Researcher: The target is crossover junction endodeoxyribonuclease RusA from Pseudoalteromonas: MINLTLPYPPTVNHYWKSTVKRVAGNKGRVITRVSDEGKAFAEQVFWLVREQKAHKKLKADLKLVIHIYVPDRRRRDIDNLSKSLFDAMQKAGVYEDDTQIKDYRMIHSGIVKGGKVTLSIEEI

The starting minibinder is: SLEEMEKIFFELVEIVKKIRQEILREIAKAGSEELEELLQATTTLQTILVRAFRKYEKREKAREARERNQ

Predicted complex (target, then binder):
């Protein structure tokens, strides 16, 4: 139903950043936020979603098929890209909440300079 | 309203797309350092527009939520 082409997402550990903040004594509190790299990716997705006519604010349950084009021949896990991608698309307004995603596939689909992902999004 | 601002933002996205397409066509004819710099400037513009719109959107959604909770 909806088709998107997006930049290669940062991994979850590069999208989210955790820091320890001193609060009292020798105890620390972990604070997690979107990193600068994550913000840059989310801003790109926000623009591209509108450019590609995918700002649909979908409310139904969703099925996704995701083709991953890695940027080079280095060994890479593709299973650590989903959280970044789903959060950025939620923030961009493709759907209201990423808990709507009930079924998804991530498929290693080749090598493209700079990397990319293509998605198809279908309401169930 | 947020609805009006969303419409304006979609128009801006289309305008910037057209500008970038024209710059890319001119680069293909006879690339220049000046045209490459202009293309980069449009990339910076996209970032600025997204940040401005998201700030406005957050403010408006927060206002609407407060009004609904009264």
């Amino acid at each position: 139903m909806i088709n998107l082409t997006l930049p290669y997402p940062p991994t979850v550990n590069h999208y989210w950043k955790s820091t320890v903040k001193r609060v009292a004594g020798n105890k620390g509190r972990v604070i997690t936020r979107v990193s600068d790299e994550g913000k840059a990716f989310a801003e790109q997705v926000f623009w591209l979603v509108r450019e590609q006519k995918a700002h649909k604010k979908l409310k139904a349950d969703l099925k996704l098929v995701i083709h991953i084009y890695v940027p080079d021949r280095r060994r890479r896990d593709i299973d650590n890209l989903s959280k970044s991608l789903f959060d950025a698309m939620q923030k961009a307004g493709v759907y209201e909440d990423d808990t709507q995603i009930k079924d998804y596939r991530m498929i290693h689909s080749g090598i493209v300079k700079g990397g990319k992902v293509t998605l198809s999004i279908e309401e169930i | 309203s947020l609805e009006e601002m969303e419409k304006i933002f979609f128009e801006l996205v289309e305008i910037v797309k057209k500008i970038r397409q024209e710059i890319l066509r001119e680069i293909a004819k006879a690339g220049s350092e000046e045209l490459e710099e202009l293309l980069q400037a449009t990339t910076t513009l996209q970032t600025i527009l997204v940040r401005a719109f998201r700030k406005y959107e957050k403010r408006e959604k927060a206002r609407e939520a407060r009004e609904r909770n009264q």

Modeller: All structures and binding effects here are predictions, so experiments might show something different.

Researcher: The binder's Glu6 forms a salt bridge with target Lys57. Would a variant with leucine in its place bind better than the starting design?

Modeller: Probably not; it is predicted to fall far short. No reliable binding arrangement emerges. An acid may suit these basic surroundings better, but the cause is uncertain.

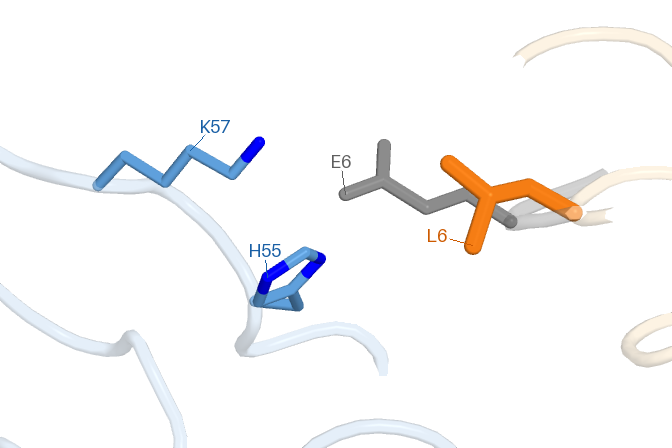
Leucine (orange) in place of Glu6 (gray), overlaid on the starting pose, with target His55 and Lys57 (blue). These views use one predicted model apiece and draw its polar contacts as dashes; some don't hold up in repeat predictions, and the text doesn't count them.

Researcher: Take aspartate in place of Glu14, arginine in place of Gln46 and glutamine in place of Arg54. The originals contact target Lys53, Trp47 and Phe46, respectively. Do we lose affinity?

Modeller: No, predicted affinity rises, and this becomes the parent sequence. Each position keeps its partner, while binder Glu6 loses its salt bridge. The contacts neither explain the gain nor single out an edit.

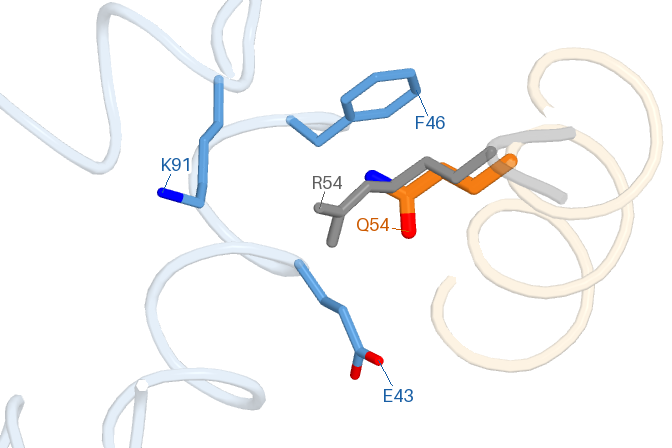
Glutamine in place of Arg54, with target Glu43, Phe46 and Lys91.

Researcher: Binder Phe9 nestles against target Phe46, Trp47 and Arg50. Is binding less tight with tyrosine in its place?

Modeller: Yes, far less tight in the prediction, with no dependable pose. The added hydroxyl may be hard to accommodate there.

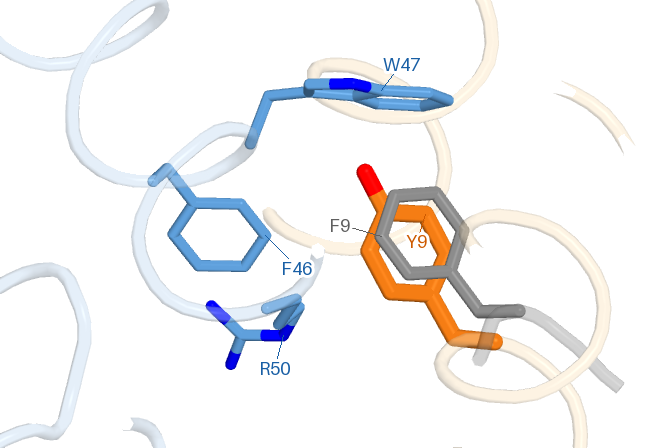
Tyrosine in place of Phe9, with target Phe46, Trp47 and Arg50.

Researcher: Does aspartate in place of Phe10, which rests on target Arg50 and His55, sacrifice binding strength?

Modeller: No, computed strength improves, and the edit joins the parent sequence. Asp10 forms a salt bridge with target Arg50, which binder Val13 stops touching. Pairing that charge plausibly outweighs the lost packing.

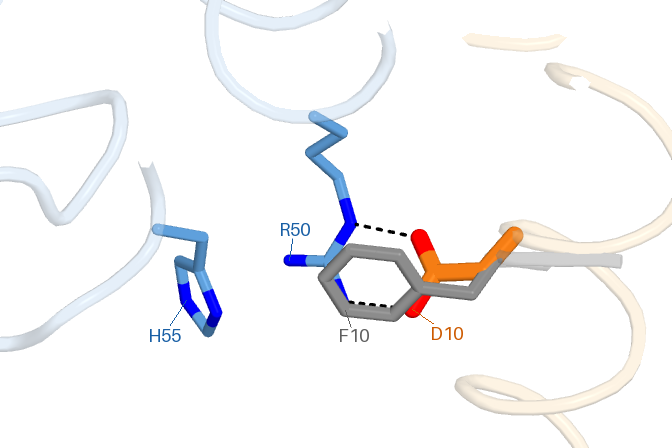
Aspartate in place of Phe10, with target Arg50 and His55.

Researcher: Consider leucine in place of Arg46, tyrosine in place of Leu49 and valine in place of Gln54. The first two originals touch target Trp47, the third target Phe46. Is this a weaker or stronger partner?

Modeller: Much weaker, the predictions suggest. Leu46 and Val54 keep those contacts, but Tyr49 finds no lasting partner. Target Trp47 trades binder Val13 and Val16 for packing with Thr43 and a hydrogen bond with Thr47, perhaps a poorer seat for its ring.

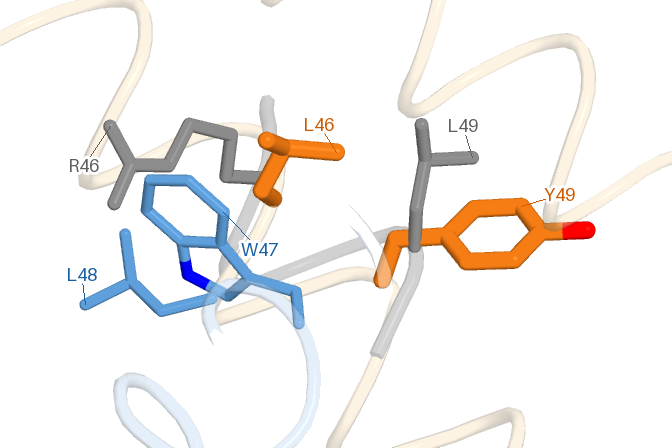
Leucine in place of Arg46 and tyrosine in place of Leu49, with target Trp47 and Leu48.

Researcher: Is tryptophan in place of Phe9, against target Phe46, Trp47 and Arg50, an upgrade or a downgrade?

Modeller: A large predicted downgrade. It touches the same residues, so contacts alone don't explain it; the bigger ring may fit poorly.

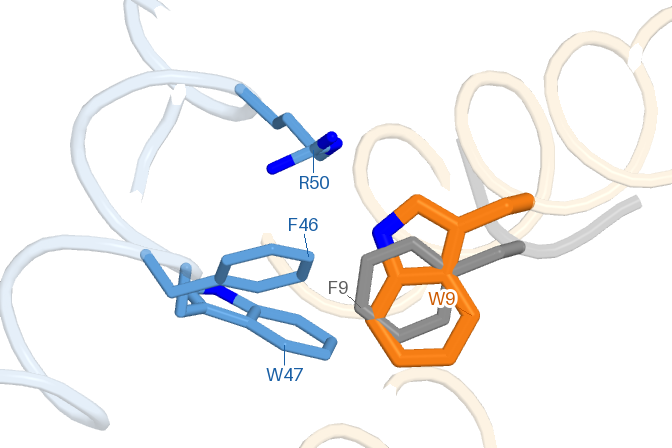
Tryptophan in place of Phe9, with target Phe46, Trp47 and Arg50.

Researcher: Binder Thr43 has no persistent contact with the target. Would a variant with glycine in its place beat the parent sequence?

Modeller: Probably not; they are predicted to be about even, so threonine stays. Glycine makes no lasting contact either, suggesting the position contributes little.

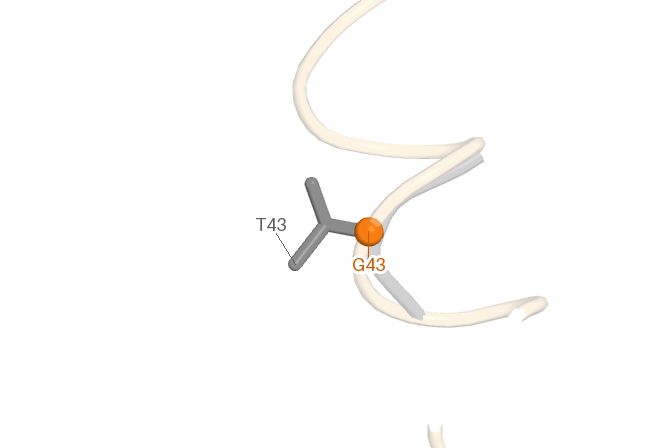
Glycine in place of Thr43, with no target residue near enough to draw.

Researcher: With isoleucine in place of Thr47, which only grazes target Glu43, do we lose affinity?

Modeller: No, modelled affinity is about the same, and the edit isn't carried forward. Isoleucine stays just as peripheral. Binder Arg46 gains a salt bridge to target Glu51, without evident benefit.

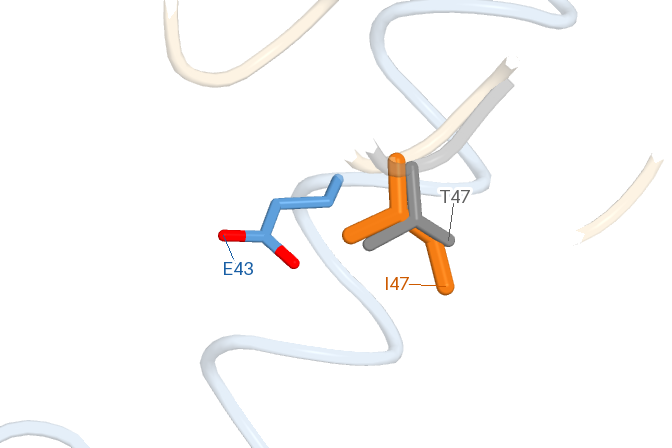
Isoleucine in place of Thr47, with target Glu43.

Researcher: Take glutamine in place of Glu6, aspartate in place of Val13 and proline in place of Asp14. In the parent sequence, the two acids pair with target Arg50 and Lys53, and the valine touches target Trp47 and Glu51. Is the target held less tightly?

Modeller: Yes, predicted binding is far weaker, with no trustworthy pose. Proline may disrupt the first helix, and Asp13 may repel target Glu51, but the effects can't be separated.

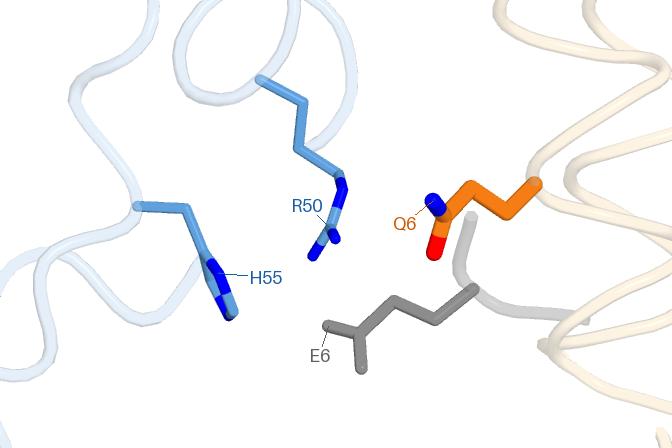
Glutamine in place of Glu6, overlaid on the parent's pose, with target Arg50 and His55.

Researcher: Does aspartate in place of Phe9, the ring against target Phe46, Trp47 and Arg50, sacrifice strength?

Modeller: Yes, computed strength drops sharply. Asp9 forms a salt bridge with target Arg50, and binder Glu6, Asp10 and Val13 gain contacts with target Lys57, His55 and Arg50, respectively. These apparently can't replace the aromatic packing.

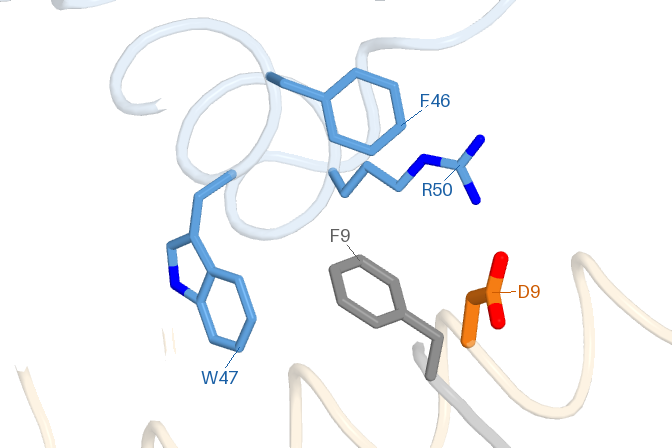
Aspartate in place of Phe9, with target Phe46, Trp47 and Arg50.

Researcher: Consider alanine in place of Phe9, tryptophan in place of Val16 and lysine in place of Val50. All three originals touch target Trp47, and Phe9 and Val50 also share target Phe46. Weaker or stronger?

Modeller: Far weaker, by prediction, and no convincing complex forms. Removing a ring while adding bulk and charge probably spoils the hydrophobic fit.

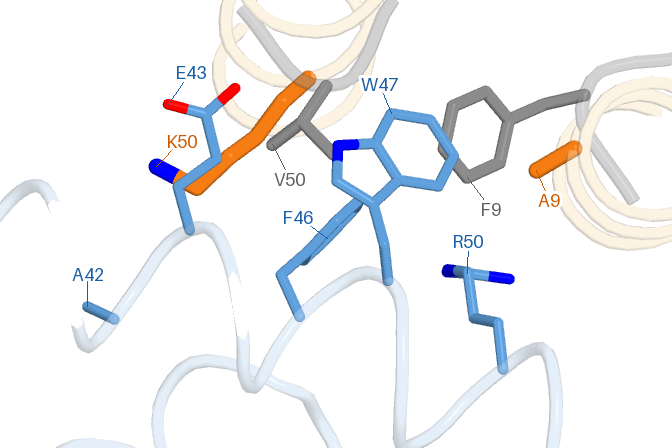
Lysine in place of Val50 and alanine in place of Phe9, with target Ala42, Glu43, Phe46, Trp47 and Arg50.

Researcher: Take isoleucine in place of Phe9, phenylalanine in place of Leu12 and histidine in place of Arg51. Phe9 meets the target's aromatic pair and Arg50, Leu12 brushes target Trp47, and Arg51 pairs with target Glu43. Upgrade or downgrade?

Modeller: A steep downgrade, as modelled. The new residues only skim target Arg50, Trp47 and Glu43, respectively. The lost ring packing and salt bridge may both matter.

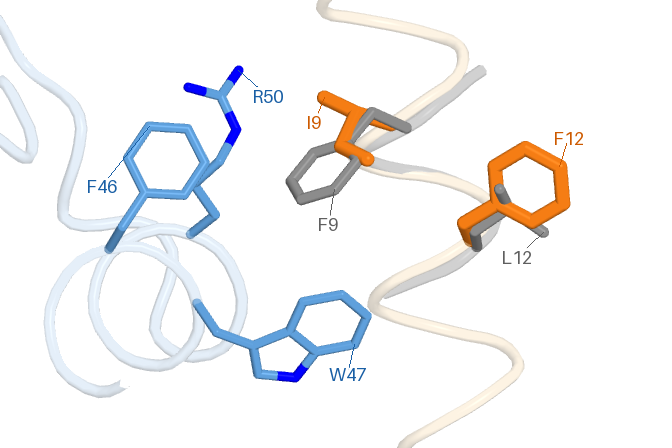
Isoleucine in place of Phe9 and phenylalanine in place of Leu12, with target Phe46, Trp47 and Arg50.

Researcher: Would asparagine in place of Leu12, which hardly reaches target Trp47, beat the parent sequence?

Modeller: Probably not; expected binding is about equal, so leucine stays. Asparagine's contact is equally faint, which may explain the tolerance.

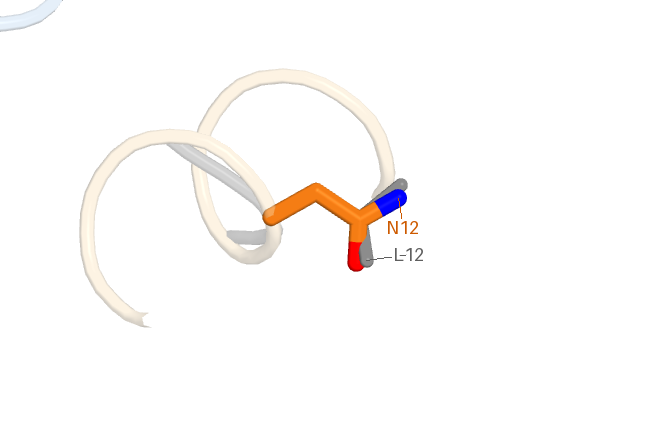
Asparagine in place of Leu12, with no target residue near enough to draw.

Researcher: If the only edit is leucine in place of Arg46, which lies against target Trp47, do we lose affinity?

Modeller: Yes, predicted affinity falls greatly. Leu46 still touches that tryptophan, but binder Phe9, Val13 and Val16 no longer do. The longer, charged arginine may help seat the ring against the first helix.

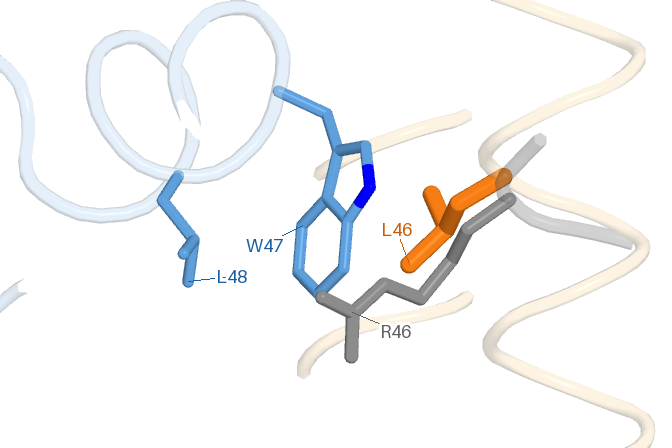
Leucine in place of Arg46, with target Trp47 and Leu48.

Researcher: Consider glutamine in place of Glu6, valine in place of Lys17 and lysine in place of Arg46. The originals contact target Arg50, Glu51 and Trp47, respectively. Is binding looser?

Modeller: Yes, much looser as computed. Val17 and Lys46 keep their partners, while Gln6 touches target His55 and hydrogen-bonds to target Lys57. Binder Val13 reaches target Arg50, but Phe9 and Leu49 lose target Trp47. That loss and the missing salt bridge could both contribute.

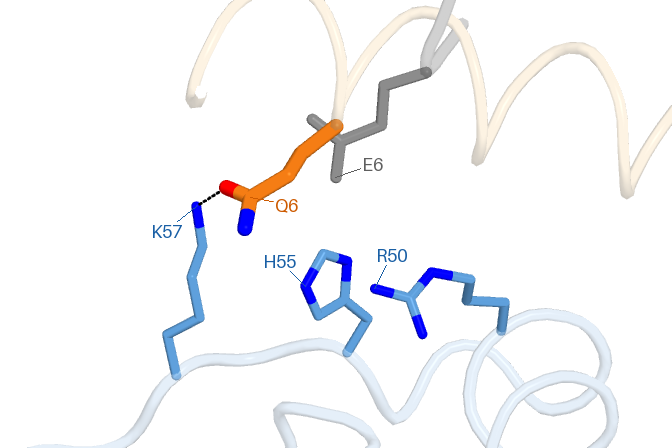
Glutamine in place of Glu6, with target Arg50, His55 and Lys57.

Researcher: Does lysine in place of Arg46, beside target Trp47, sacrifice strength by itself?

Modeller: No, predicted strength is roughly preserved, though the parent sequence keeps arginine. Lysine still lies on the ring, and binder Glu6 gains a salt bridge to target Lys57. Either long, basic residue seems suitable, so the previous loss likely involves the other edits or the combination.

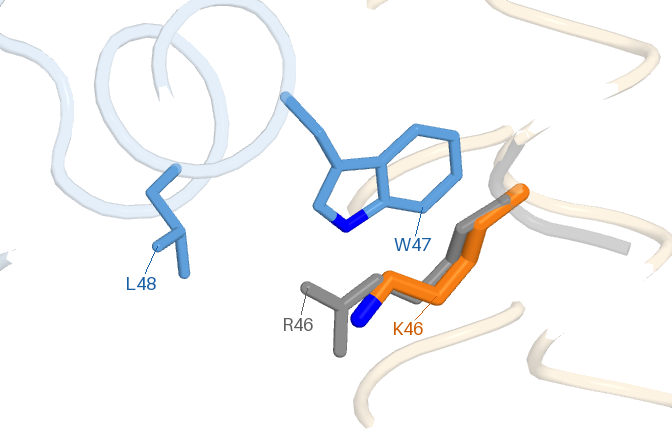
Lysine in place of Arg46, with target Trp47 and Leu48.

Researcher: Take leucine in place of Val16 and methionine in place of Arg46, where both originals touch target Trp47, plus phenylalanine in place of Gln54, which touches target Phe46. A weaker or stronger partner?

Modeller: Weaker, according to the prediction. Those contacts persist, and Phe54 also reaches target Glu43, so they offer no clear explanation. Losing the charge at binder position 46 may play a part.

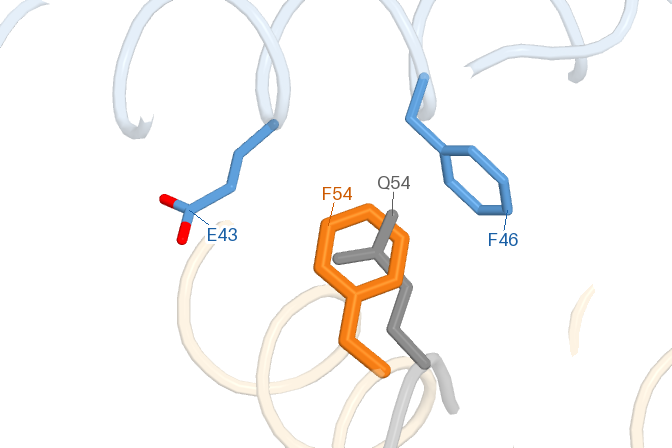
Phenylalanine in place of Gln54, with target Glu43 and Phe46.

Researcher: Which design is best overall?

Modeller: The one with aspartate in place of both Phe10 and Glu14, arginine in place of Gln46 and glutamine in place of Arg54. It is predicted to bind far better than the start: SLEEMEKIFDELVDIVKKIRQEILREIAKAGSEELEELLQATTTLRTILVRAFQKYEKREKAREARERNQ

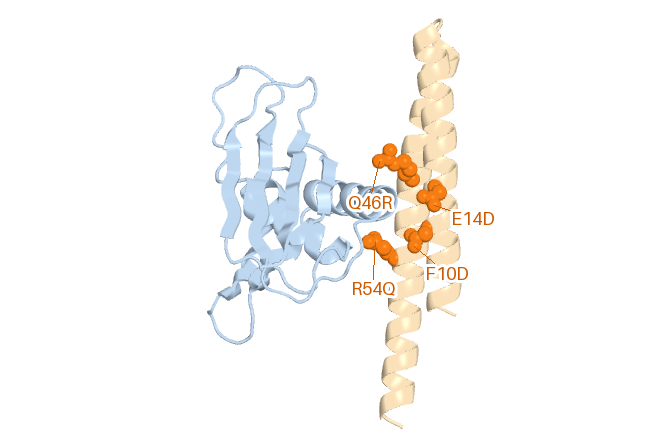
The final complex, with the target pale blue, the binder pale orange and the changed side chains as orange spheres.

Researcher: What does this target want from a binder?

Modeller: The predictions favor close hydrophobic packing around the target's Phe46 and Trp47, supplied by binder Phe9, Val13 and Val16 on the first helix and Leu49, Val50 and Phe53 on the second. Position 9 appears to need phenylalanine, since tyrosine, tryptophan and aspartate each fare far worse. Position 46 suits arginine or lysine, whose long, positively charged side chains can lie along the tryptophan ring.

Around that core, they favor complementary charges: binder Glu6 and Asp10 facing target Arg50, Asp14 facing target Lys53, and Arg51 facing target Glu43. Only Asp10 is isolated as an improvement. Binder positions 12, 43 and 47 tolerate the single edits tried, without gain.

The predictions argue against leucine at position 6 or 46, against trading the central ring for a salt bridge, and against edits that draw the binder's hydrophobic residues away from the target's Trp47.